Engineer: What surface does this nanobody cover on its target, a bacterial ANTAR domain-containing protein?

The target sequence is: MLRLDGDDMDRLVEEENRRMRRLRFIVDLARSVLMQSDLSIQEAYRIMEDAKKAALILFPDKEDVYDLIYAPRFKRIISGKFTMHGSYFGKN

The starting nanobody is: QLQLVESGGGLVQAGGSMRLSCAASRNTYNFFVGWHRQAPGKQRELVAKILFGLTHYADSVKGRFTISRDNTKNTVYLQMNSLKVEDTAVYYCAATPVYSDNEYWGQGTQVTVSS

A model of the two together, with the target as the first chain:
Amino acid sequence: MLRLDGDDMDRLVEEENRRMRRLRFIVDLARSVLMQSDLSIQEAYRIMEDAKKAALILFPDKEDVYDLIYAPRFKRIISGKFTMHGSYFGKN
Amino acid sequence: QLQLVESGGGLVQAGGSMRLSCAASRNTYNFFVGWHRQAPGKQRELVAKILFGLTHYADSVKGRFTISRDNTKNTVYLQMNSLKVEDTAVYYCAATPVYSDNEYWGQGTQVTVSS
Repeated sequence: MLRLDGDDMDRLVEEENRRMRRLRFIVDLARSVLMQSDLSIQEAYRIMEDAKKAALILFPDKEDVYDLIYAPRFKRIISGKFTMHGSYFGKN
Repeated sequence: QLQLVESGGGLVQAGGSMRLSCAASRNTYNFFVGWHRQAPGKQRELVAKILFGLTHYADSVKGRFTISRDNTKNTVYLQMNSLKVEDTAVYYCAATPVYSDNEYWGQGTQVTVSS
């Protein structure tokens, strides 16, 4: 069993902060692409998939957290952009 | 260790097109890969970068430049259309793993746009 000291704890906190900054950048980039680009609905879902893939590289054990926090945000953007009741297939 | 080699630079007339290539010595699928440029006497600036299908462009090149990648060839491309004299610079390929701040840089390729 390894013993954590203050330097090890500081290193772990800094690493977590770096991963969170990278996650924020990825999420903001995906949001920007979804909001500003003229995409088909299939292309929009690919962007959402790519953002999740990148996020899970940073936090491979946090898929449930990602699906709870970020996936609904992207789904709302896609739903609002395409404005299709009962269907999100096809570009509008 | 990752090595990046740029190619495709040269002389082109304003209004013309050119494609730059950045060949990587190994798979860069989980890397941000992008292009920076530096004109004489100016600071190096980001031009474009890509991670999977996520792309980002500098405002000065939006609508004119397209970044893309071919993972089977470990190569990232920059298609430059509607070139302007202001696009004259040394173009550098750079790669950064998603999970770290380590940066890898190519040697650069000169792009010269004549009027």

Analyst: It covers a helical surface where hydrophobic residues, including Phe25, Leu29, Ile47, Ile57 and Leu58, lie alongside charged Arg18, Arg22, Asp50 and Lys53. Every structure and outcome here is computed, with no binding measured.

Engineer: What does Asn30Met+Val98Asp do to the binder?

Analyst: Asn30 in CDR1 touches target Ile57, while Val98 in CDR3 meets target Ile57 and Leu58 and makes a backbone hydrogen bond to Arg22. The variant scores far below the start. No reliable pose emerges. A charge against hydrophobic residues may be costly, but the two effects cannot be separated.

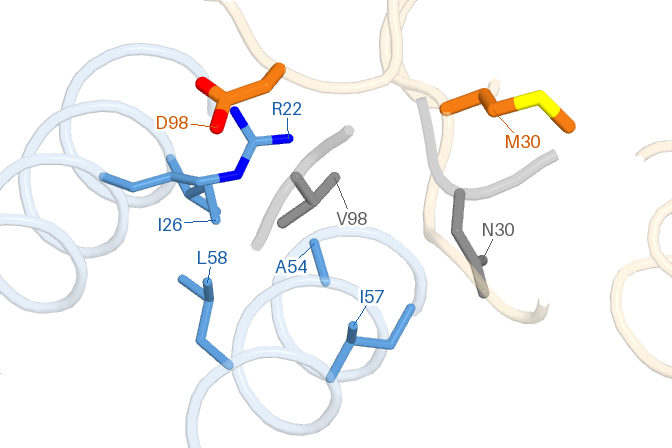
Asn30Met+Val98Asp, with old side chains gray, new ones orange, and target residues including Arg22, Ile57 and Leu58 blue. These views use one predicted model apiece and draw its polar contacts as dashes; the description keeps to bonds found in a majority of the models.

Engineer: And Gly53Ser, in CDR2?

Analyst: Gly53 has a backbone hydrogen bond to target Asp50. Serine is a predicted gain and is carried forward. It keeps that bond and adds a side-chain hydrogen bond to Asp50, probably securing the loop. Binder Tyr99 also picks up target Ile57, while binder Leu54 leaves Asp50.

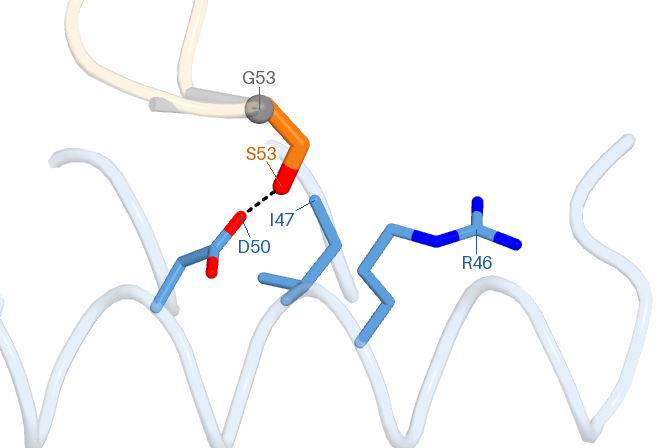
Gly53Ser beside target Arg46, Ile47 and Asp50.

Engineer: What about Ser53Phe?

Analyst: This replaces the hydroxyl bonded to target Asp50. It ranks far lower than the best design so far, and the binder cannot be placed with confidence. The ring cannot make serine's side-chain bond and is probably too bulky.

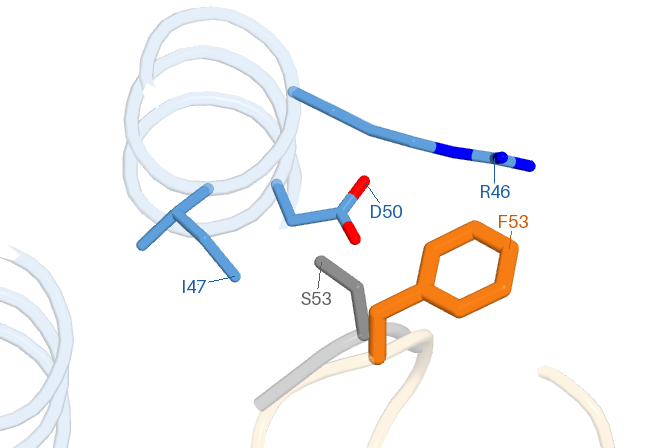
Ser53Phe with target Arg46, Ile47 and Asp50.

Engineer: How does Ser53Asp+Thr55Val fare?

Analyst: Ser53 bonds to target Asp50, while Thr55, also in CDR2, only grazes target Leu29 and Val33. Together the changes are a large predicted loss. Asp53 forms a salt bridge with target Arg46 but sits close to the negative Asp50, so repulsion may outweigh attraction. Val55 stays peripheral, though its share is unknown.

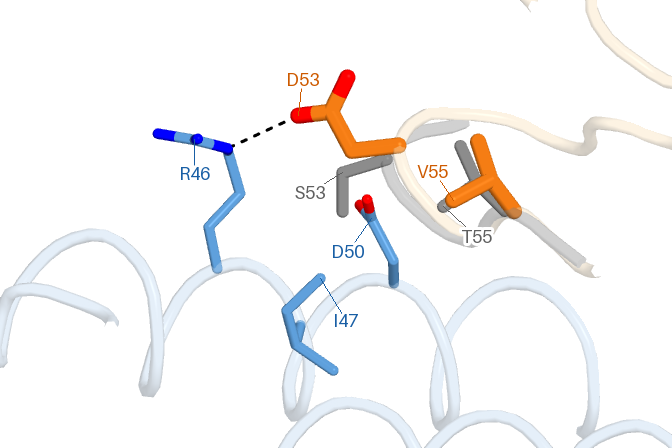
Ser53Asp+Thr55Val with target Arg46, Ile47 and Asp50.

Engineer: What happens with Phe52Leu?

Analyst: Phe52 in CDR2 lies across target Asp50, Lys53, Ala54 and Ile57. The variant is predicted to bind more weakly. Leucine reaches only Asp50 and Ala54, and binder Tyr29 loses its hydrogen bond to target Lys53. Binder Leu51 gains target Ile26, apparently too little to replace the ring's broad coverage.

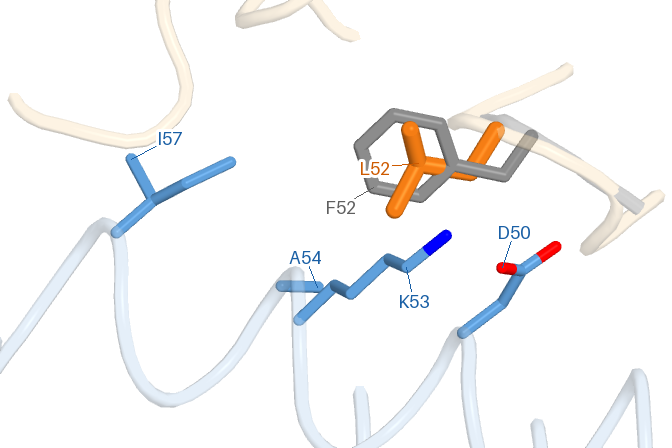
Phe52Leu against target Asp50, Lys53, Ala54 and Ile57.

Engineer: And Leu54Asn?

Analyst: Leu54 in CDR2 nestles against target Leu29, Ala30 and Ile47. Asparagine is predicted to be very harmful, leaving no dependable pose. It is close to leucine in size, so the likely problem is a polar amide giving up water to face hydrophobic side chains.

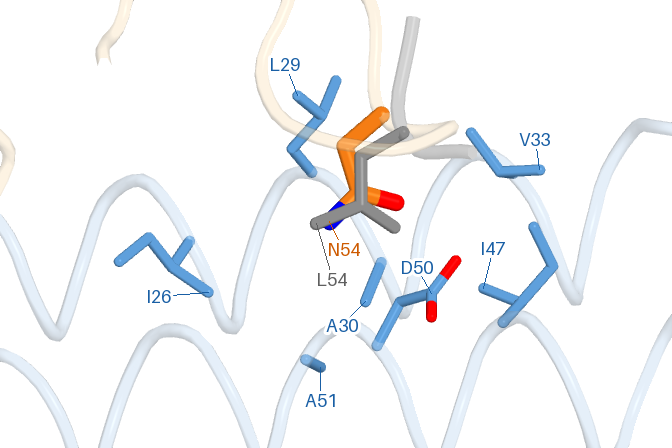
Leu54Asn among target residues including Leu29, Ala30 and Ile47.

Engineer: What does Thr55Met do?

Analyst: Thr55 has only glancing contact with target Leu29 and Val33. The variant scores about level with the best design so far, so threonine stays. Methionine makes the same marginal contact, suggesting this side chain contributes little.

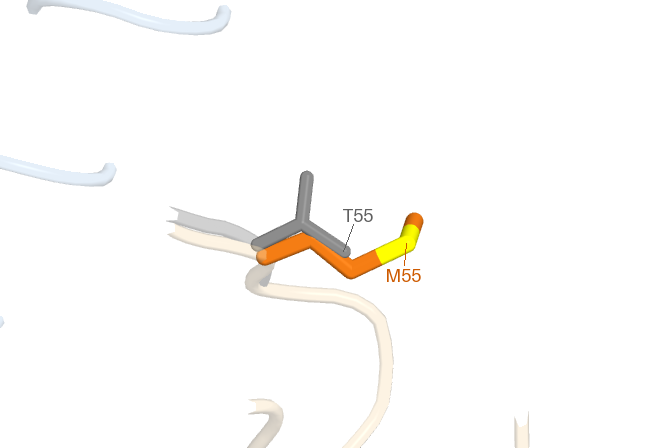
Thr55Met, with no target residue near enough to draw.

Engineer: How about Leu54Met+Thr55Asn?

Analyst: Leu54 rests on target Leu29, Ala30 and Ile47, with binder Thr55 at the fringe. This pair ranks lower. Met54 keeps those partners and adds target Asp50 and Ala51, Asn55 just brushes target Val33, and binder Asp101 loses its salt bridge to target Arg18. Leucine's branched shape may fit better, although neither change is isolated.

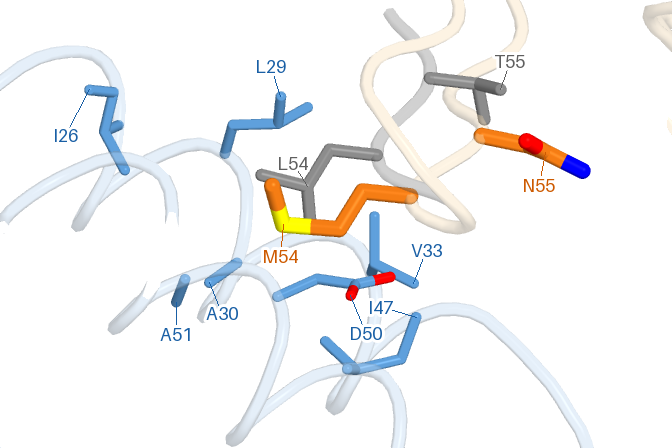
Leu54Met+Thr55Asn near target Leu29, Ala30, Val33, Ile47, Asp50 and Ala51.

Engineer: And Ser53Arg+Leu54Gly?

Analyst: Ser53 supplies hydrogen bonding to target Asp50, and Leu54 covers the target patch around Leu29 and Ile47. The predicted loss is large, and the pose is uncertain. Arginine may crowd its site while glycine leaves the patch bare; either could be responsible.

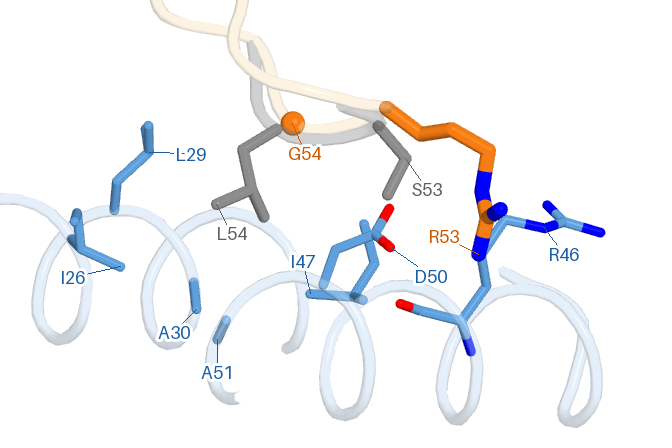
Ser53Arg+Leu54Gly laid onto the earlier design's pose, near target Leu29, Arg46, Ile47 and Asp50.

Engineer: What comes of Val98Pro?

Analyst: Val98 touches target Ile57 and Leu58, with a backbone bond to Arg22. Proline scores far below it. The backbone bond survives, but the hydrophobic contacts vanish, and binder Leu54 trades target Leu29 for Asp50. Proline's constrained ring probably cannot reach the surface that valine covers.

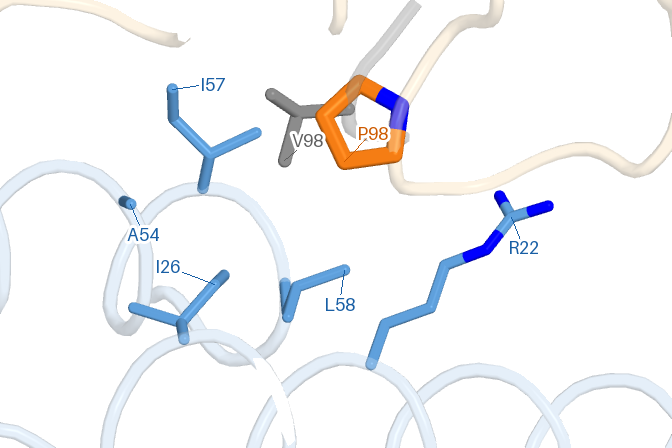
Val98Pro near target Arg22, Ile57 and Leu58.

Engineer: What about His56Leu?

Analyst: His56 in CDR2 leans on target Leu29. The variant is predicted to bind more tightly and becomes the best design so far. Leucine spans target Phe25 and Leu29, which likely suit it better than the more polar histidine. Binder Phe32 also gains target Arg22, while binder Lys49 leaves Phe25.

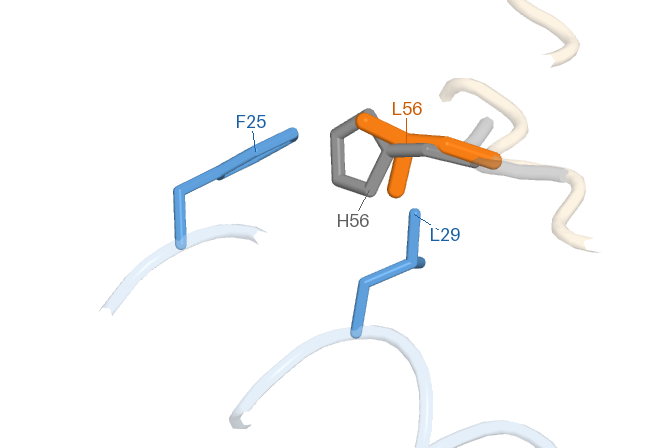
His56Leu beside target Phe25 and Leu29.

Engineer: How does Ser53Met+Thr96Trp compare?

Analyst: Ser53 bonds to target Asp50, and Thr96 in CDR3 hardly reaches target Arg22. The pair ranks far lower. Met53 touches target Arg46 but keeps only the backbone bond to Asp50, while Trp96 remains marginal. Binder Phe32 loses target Arg22 as binder Lys49 regains target Phe25. The missing hydroxyl is a plausible cause, though tryptophan may contribute.

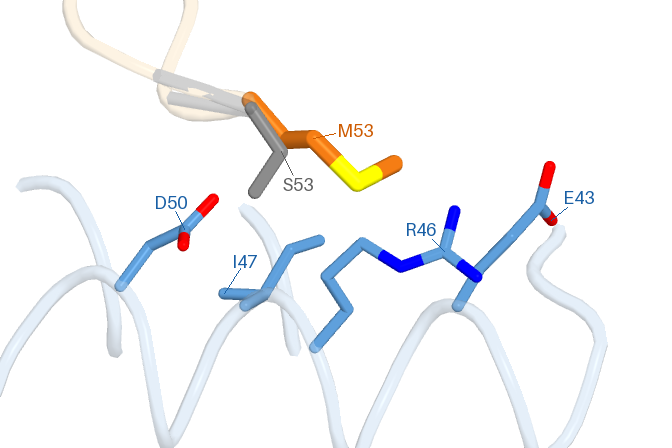
Ser53Met with target Glu43, Arg46, Ile47 and Asp50.

Engineer: And Phe52Arg?

Analyst: The ring covers target Asp50, Lys53, Ala54 and Ile57. Arginine is predicted to be harmful. It forms a salt bridge with Asp50, but approaches the positive Lys53 and abandons Ala54 and Ile57. As with leucine here, reduced coverage probably matters, even though binder Leu51 again gains target Ile26.

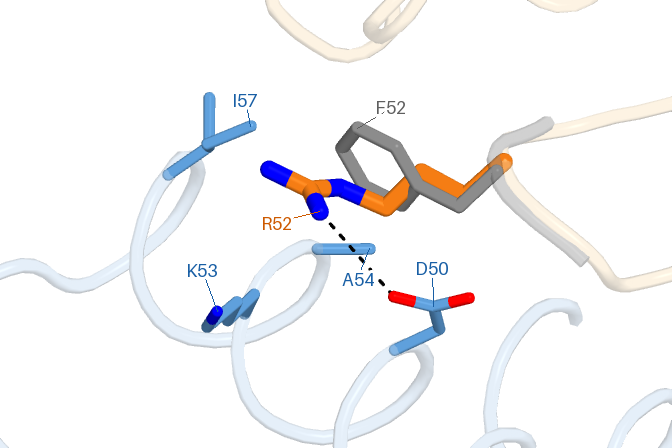
Phe52Arg against target Asp50, Lys53, Ala54 and Ile57.

Engineer: What does Asp101Glu do?

Analyst: Asp101 in CDR3 forms salt bridges with target Arg18 and Arg22. The change is predicted to be harmless but no improvement, so aspartate stays. Glutamate lies against Arg18 and keeps that bridge, losing the one to Arg22. Either acid seems to suit this positive area.

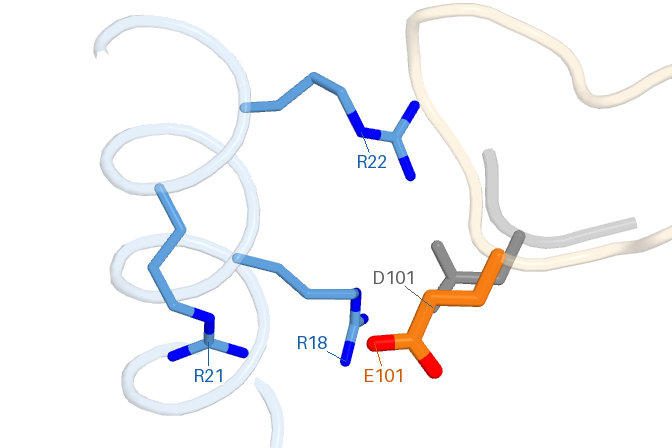
Asp101Glu beside target Arg18, Arg21 and Arg22.

Engineer: And Phe52Pro+Asp101Asn?

Analyst: Phe52 covers the target helix from Asp50 to Ile57, and Asp101 pairs with those target arginines. The variant scores far below the best design so far. With no trustworthy pose, contacts cannot explain it, but removing the ring, constraining CDR2 and neutralizing the acid could each contribute.

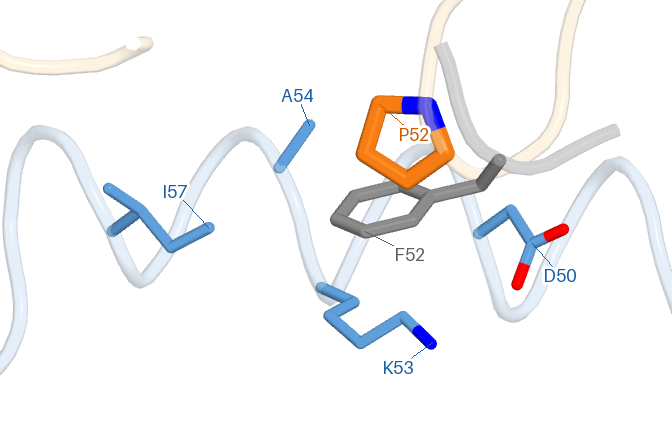
Phe52Pro laid onto the earlier design's pose, with target Asp50, Lys53, Ala54 and Ile57.

Engineer: How does Asn30Leu fare?

Analyst: Asn30 sits against target Ile57. Leucine is a predicted loss. It still touches Ile57, while binder Phe32 loses target Arg22. The contacts offer no clear reason why the more hydrophobic residue fares worse.

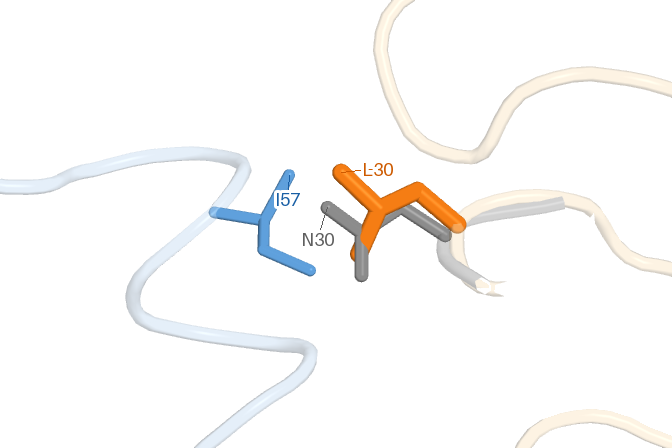
Asn30Leu next to target Ile57.

Engineer: What about Phe32Tyr+Tyr99Asp?

Analyst: Phe32 in CDR1 touches target Arg22, Phe25 and Ile26, and Tyr99 in CDR3 touches target Ile57. The variant scores above the best design so far, and both changes are kept. Tyr32 retains only Phe25. Asp99 keeps Ile57 and gains a backbone hydrogen bond to Arg22, while binder Pro97, Val98 and Ser100 lose theirs. A negative charge near that arginine may help, but neither change can be credited alone.

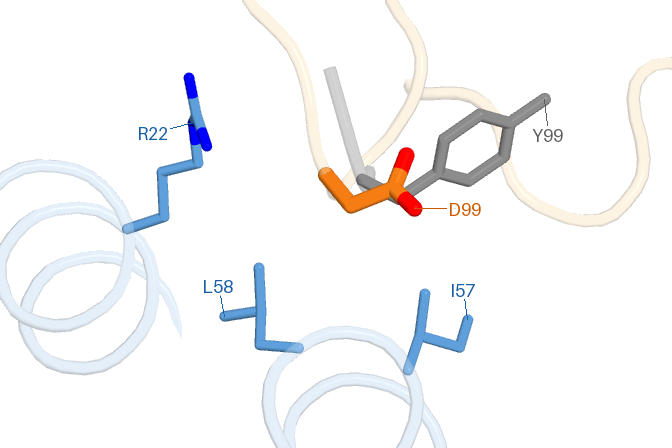
Tyr99Asp with target Arg22, Ile57 and Leu58.

Engineer: Which design ranks highest overall?

Analyst: The one carrying Phe32Tyr+Gly53Ser+His56Leu+Tyr99Asp. It scores far above the start and has a confidently predicted interface.

Its sequence is: QLQLVESGGGLVQAGGSMRLSCAASRNTYNFYVGWHRQAPGKQRELVAKILFSLTLYADSVKGRFTISRDNTKNTVYLQMNSLKVEDTAVYYCAATPVDSDNEYWGQGTQVTVSS

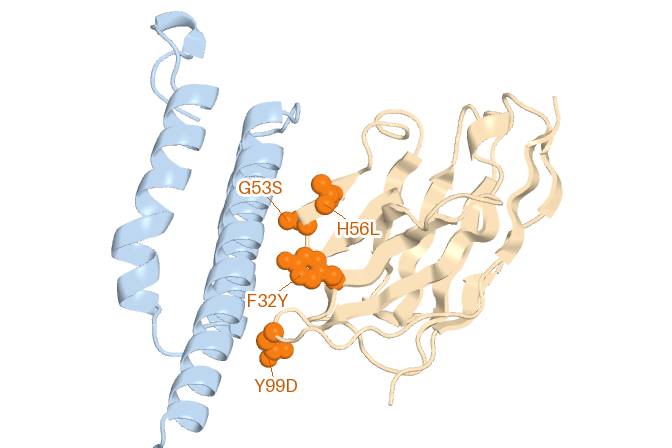
The whole final complex, target pale blue and binder pale orange, with side chains that differ from the start as orange spheres.

Engineer: So what does this target want from a binder?

Analyst: The predictions favor a closely fitted CDR2: aromatic Phe52 across target Ala54 and Ile57, small Ser53 offering a hydroxyl to target Asp50, hydrophobic Leu54 against target Leu29, Ala30 and Ile47, and Leu56 over target Phe25 and Leu29.

In CDR3, they favor Val98 on target Ile57 and Leu58, and accept either acid at binder position 101 beside the target's arginines. Binder Tyr32 and Asp99 are favored as a pair, Asn30 is preferred to leucine, and peripheral position 55 tolerates methionine.

On the binder, they argue against bulk and probably charge at 53, a polar residue at 54, proline at 98, and giving up the aromatic ring at 52, even in exchange for a salt bridge.